Scientist: A tyrosine sits in a loop of our target, a calcineurin-like phosphoesterase domain-containing protein from Akkermansia, and a 73-residue minibinder is modelled against the surface around it.

The target sequence is: MKIGIFSDLHDRTDHLEPAMRQMRLMDCGHFFFLGDCTTPESFLRILELTGGLPLDAVPGNNDYELLLMQRMAANSPAARLHPEHAIITRYGMKFSLSHYPKYAMQEARKGSVDAALYGHTHQAAREMYGGCLLANPGELQGRTGRIGFGILDTDSRMMNLHAVDFSAS

The starting binder is: SFDFSEEELGELAEQAFLRQVAKQVGEDPDPEEIEERALTMSEEDYQEAKKKMEKKLAQLLELIKALQEKEAQ

What surrounds that tyrosine?

Colleague: It is target Y64, followed by acidic E65 and a helix carrying L67, L68, R71 and M72. All the structures and binding effects here are computed rather than measured, so they may be mistaken.

Scientist: The first change is I34V, in the binder's second helix, where isoleucine rests against target Y64. How does it fare?

Colleague: The mutant ranks higher and becomes the baseline, the design that further changes build on and are compared with. Valine still meets Y64, while binder L18 joins it there and binder D28 gains a hydrogen bond to target N62. The smaller side chain may let its neighbours settle closer.

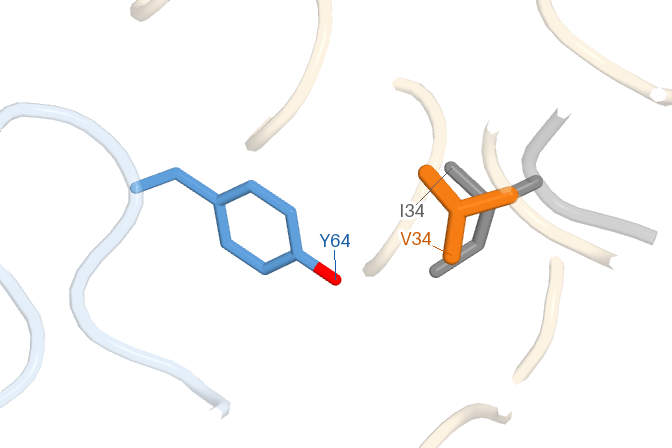
Binder change I34V beside target Y64, with the old side chain in gray, the new one in orange and the target's residues in blue. Throughout, dashed lines are the polar contacts of just the one model drawn; a bond that most other predictions lack is treated as absent in the text.

Scientist: Binder R19, in the first helix, lies against target T39, Y64 and E65, forming a salt bridge with E65. What about R19G?

Colleague: The rank is about the same, so R19 stays. Glycine only grazes Y64. Elsewhere, binder L60 reaches target P40, and a hydrogen bond to target N75 passes from binder S1 to Q68. The arginine's contacts apparently bring little net benefit.

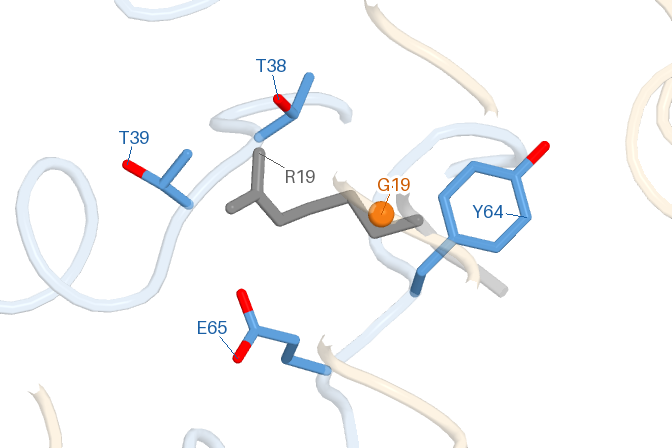
Binder change R19G, with target T38, T39, Y64 and E65.

Scientist: D28E lengthens a binder loop residue that hydrogen-bonds to target N61 and N62 and pairs with R143, close to the like charge of D36. What happens?

Colleague: It ranks lower. Glutamate keeps N61 and R143 and remains near D36, but loses N62. Binder E27 also loses its hydrogen bond to target Q141, and binder K56 its salt bridge to target E65. Aspartate's shorter reach probably suits this polar spot better.

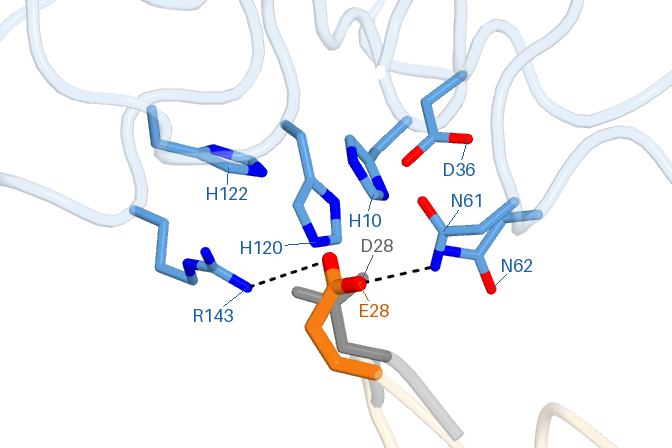
Binder change D28E among target residues including D36, N61, N62 and R143.

Scientist: In the third helix, binder I64 touches target L44 and M72. How does I64L compare?

Colleague: This one ranks higher, and the baseline now carries V34 and L64. Leucine has the same partners, while binder L67 gains contact with target L47 and binder Q68 hydrogen-bonds to the backbone of target N75. Leucine generally suits helices better than isoleucine, which may help seat this stretch.

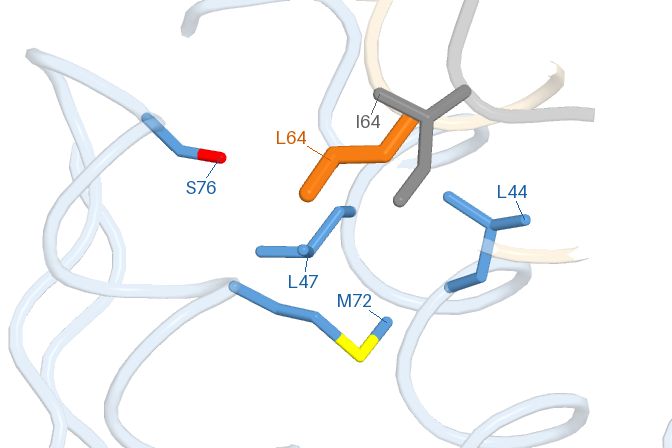
Binder change I64L, with target L44, L47, M72 and S76.

Scientist: Binder Q15, in the first helix, lies along target Y64 and E65 and hydrogen-bonds to the backbone of target L66 and L67. What does Q15F do?

Colleague: The mutant ranks far lower, and its placement on the target is too uncertain to describe. A phenyl ring cannot make glutamine's hydrogen bonds, and its bulk may also be hard to fit so near the target backbone.

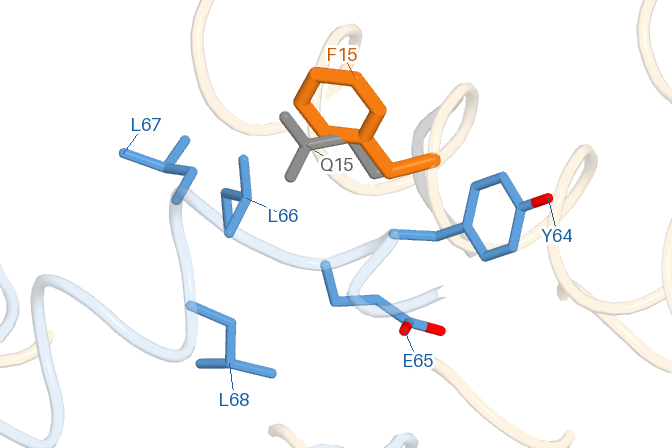
Binder change Q15F, with target Y64, E65, L66, L67 and L68.

Scientist: V34I puts isoleucine back where the binder's valine contacts target Y64, this time with binder L64 present. Where does that land?

Colleague: Lower than the baseline. Isoleucine now only brushes Y64, and binder D28 loses its hydrogen bond to target N61, although binder F2 and L60 pick up target L68. Both directions of the swap favor valine, perhaps because the extra carbon displaces the nearby loop.

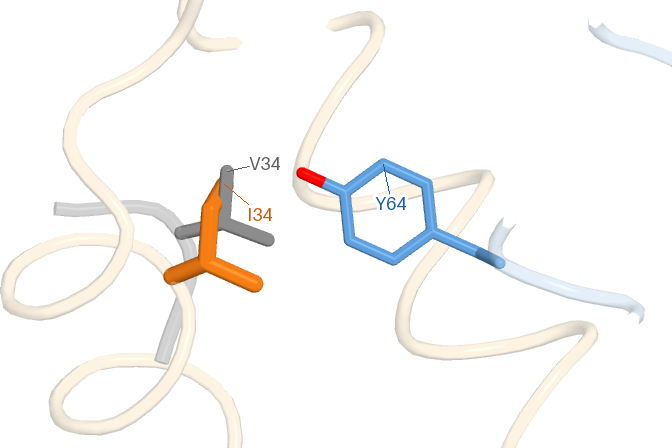
Binder change V34I next to target Y64.

Scientist: Binder L18, in the first helix, makes only glancing contact with target Y64 in this baseline. And L18A?

Colleague: It ranks lower. Alanine also skims Y64, so the direct contact explains little. Among other shifts, binder D28 loses target N61, and binder K56 and L60 no longer rest on target E41. Leucine may help hold the binder in shape.

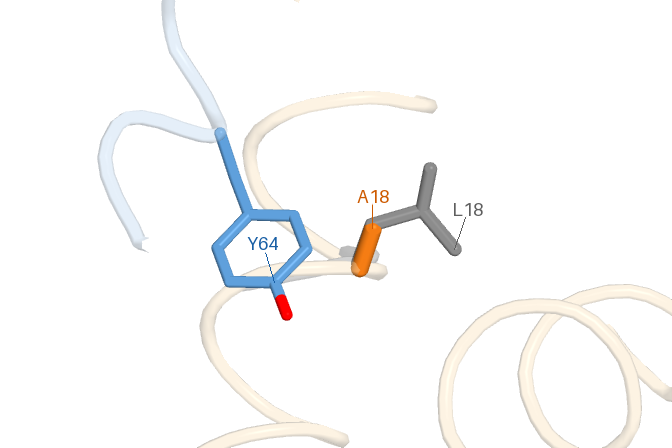
Binder change L18A next to target Y64.

Scientist: What about L64P, replacing the binder leucine that sits against target L44 and M72?

Colleague: That mutant ranks lower too. Proline has no consistent contact with the target, and binder L67 loses target L47. Proline lacks a backbone amide hydrogen, so it probably disturbs the third helix as well as removing leucine's hydrophobic reach.

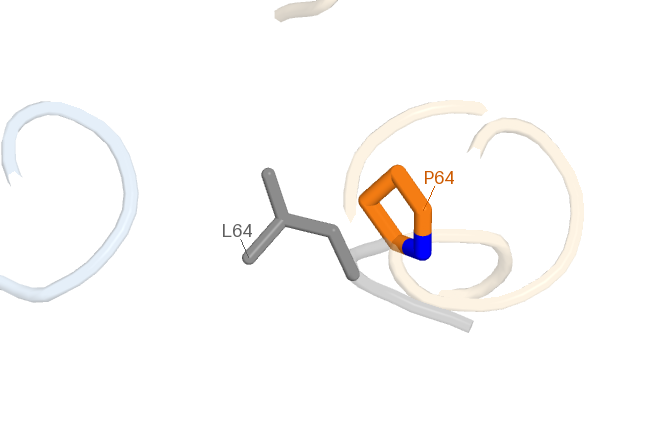
Binder change L64P, with the old binder superimposed on the new pose.

Scientist: Binder R19 now forms a salt bridge with target D11 and touches T39, Y64 and E65. How does R19E do?

Colleague: It ranks far lower. Glutamate hydrogen-bonds to target T38 and touches E65, but puts negative charge beside both D11 and E65. Binder K23 pairs with D11 instead. Since glycine is tolerated here, repulsion is a likelier cause than the loss of arginine.

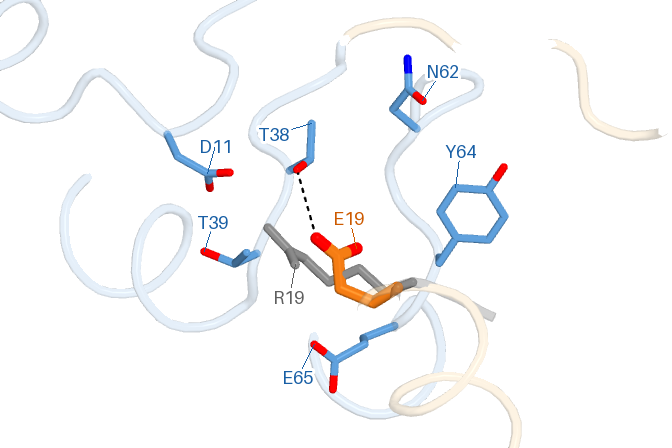
Binder change R19E among target residues including D11, T38, Y64 and E65.

Scientist: In the binder's opening loop, F4 leans on target R71. What comes of F4D?

Colleague: A far lower rank, with no reliable arrangement of the complex to inspect. Aspartate could in principle pair with arginine, but the phenyl ring probably offers something more useful, a broad surface for the arginine side chain to lie against.

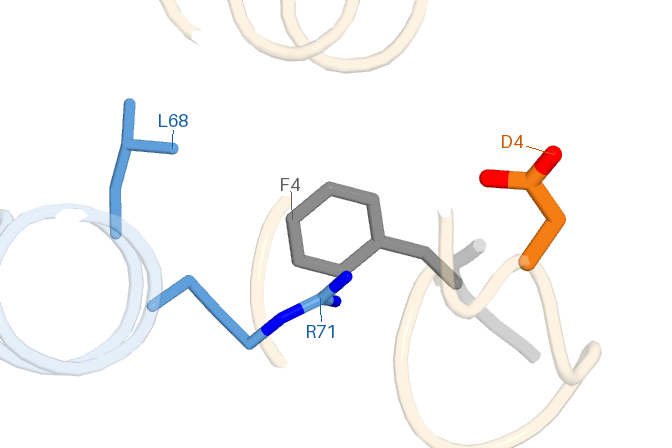
Binder change F4D, with target L68 and R71.

Scientist: The binder's own L67, in the third helix, contacts target L47 and E48. What about L67H?

Colleague: The rank is essentially unchanged, and the baseline keeps leucine. Histidine touches target L44 and E48, with contacts both gained and lost elsewhere. This position seems not to need a strictly hydrophobic side chain.

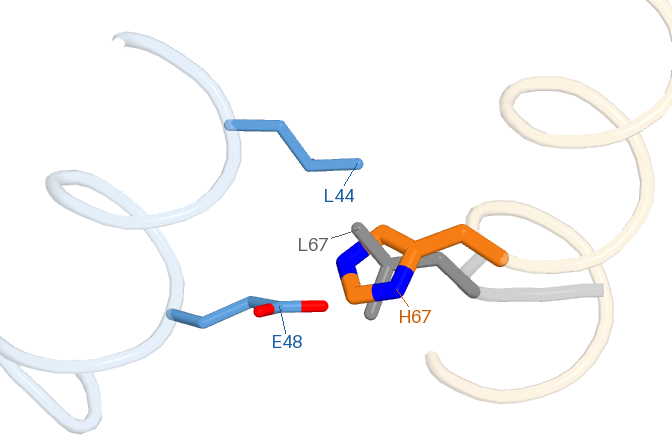
Binder change L67H near target L44 and E48, with the old binder overlaid on the new pose.

Scientist: Binder A22, in the first helix, sits against target Y64. How does A22M compare?

Colleague: It ranks far lower, and the prediction gives no trustworthy position for the binder. Alanine likely fits a tight space beside the tyrosine, where methionine's long side chain would have no room.

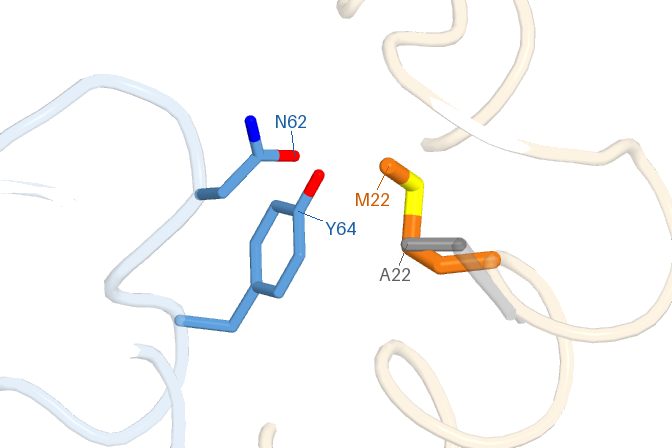
Binder change A22M, with target N62 and Y64.

Scientist: Back at binder L67, against target L47 and E48, what does L67E do?

Colleague: This mutant ranks lower. Glutamate gives up that packing and lies near the negative charge of E48, while binder K56 loses target E41 and E65 and binder L63 loses target L44. The histidine mutant also loses those K56 contacts without falling in rank, so repulsion is a plausible difference.

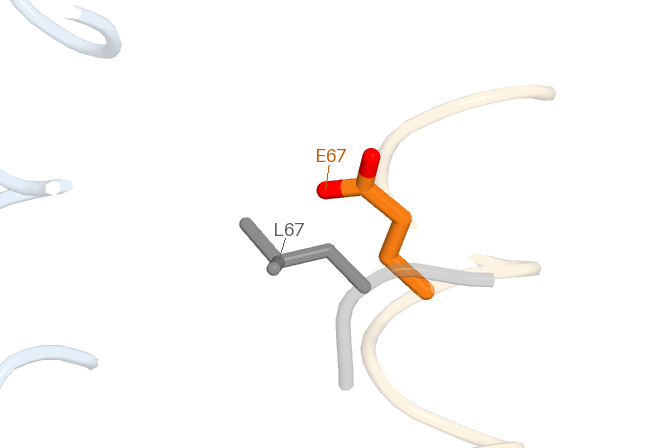
Binder change L67E, with the old binder superimposed on the new pose.

Scientist: F4I puts another hydrophobic side chain where the binder's ring meets target R71. What is the result?

Colleague: It ranks far lower. Isoleucine hardly reaches R71, and binder E27 and K56 lose contacts with target Q141 and E41, respectively. Taken with F4D, this suggests that the ring's size and flat shape matter beyond its hydrophobicity.

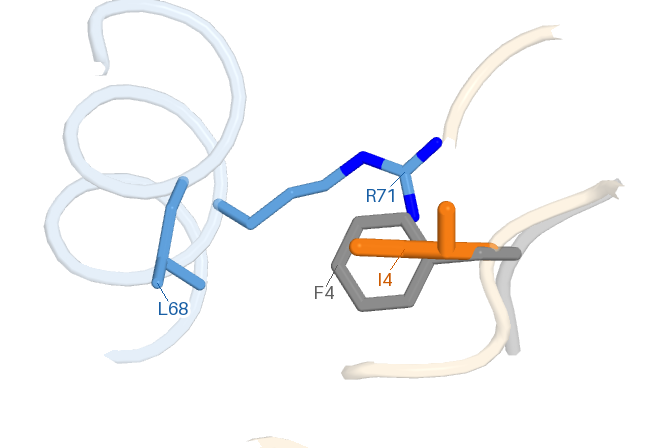
Binder change F4I, with target L68 and R71.

Scientist: And Q15K, at the binder glutamine that touches target Y64 and E65 and bonds to the backbone of target L66 and L67?

Colleague: Lysine ranks far lower, leaving no dependable structure to read contacts from. Even with E65 nearby, a positive charge seems no substitute for an amide that both donates and accepts hydrogen bonds. That reading also fits Q15F.

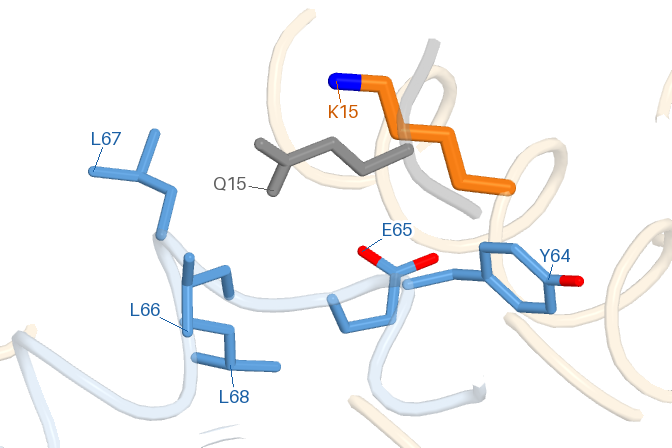
Binder change Q15K, with target Y64, E65, L66, L67 and L68.

Scientist: Binder K56, in the third helix, rests on target E41 and forms a salt bridge with E65. How does K56R fare?

Colleague: It ranks far higher and becomes the baseline. Arginine forms salt bridges with both E41 and E65 and also lies against E65. Binder F4 gains target L67 and L68, though some contacts go, including binder L12 with target L68. The broad guanidinium group probably spans the glutamates better than lysine's amine can.

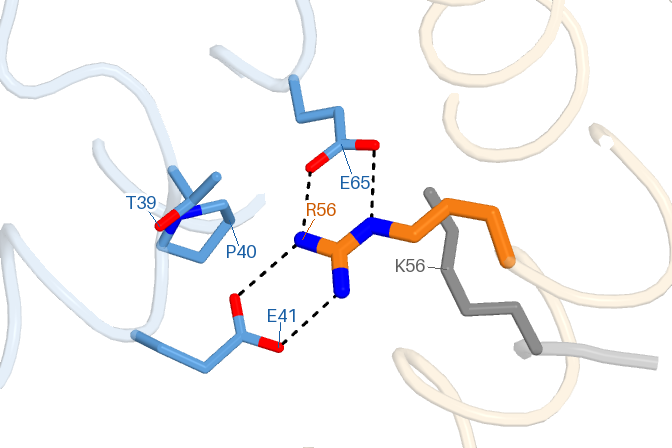
Binder change K56R near target T39, P40, E41 and E65, with the old binder overlaid on the new pose.

Scientist: Which design is best overall?

Colleague: The one carrying I34V, I64L and K56R. It ranks far higher than the start, and its interface is predicted with confidence.

Its sequence is: SFDFSEEELGELAEQAFLRQVAKQVGEDPDPEEVEERALTMSEEDYQEAKKKMEKRLAQLLELLKALQEKEAQ

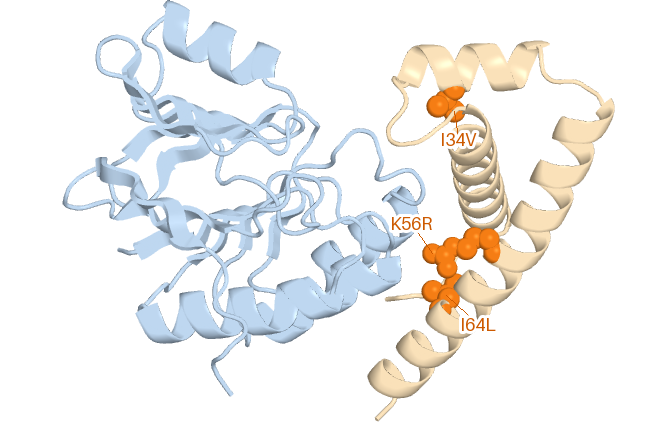
The whole final complex, with the target in pale blue, the binder in pale orange and the changed side chains V34, R56 and L64 as orange spheres.

Scientist: So what does this target want from a binder?

Colleague: The predictions favor a close fit around target Y64, with small side chains at binder A22 and V34 and leucine retained at 18. They favor glutamine at binder 15 to hydrogen-bond to the target backbone, aspartate at 28 for target N61, N62 and R143, and arginine at 56 between target E41 and E65. Binder F4 supplies an aromatic ring against target R71. Leucine is preferred at binder 64, although it has no steady target contact in the final model and may act partly through its helix.

They disfavor acidic side chains at binder 19 and 67, which face target carboxylates, though glycine at 19 and histidine at 67 are tolerated. They also argue against extra bulk at binder 22 or 34, extra length at 28, proline at 64, and giving up the ring at 4 or the amide at 15.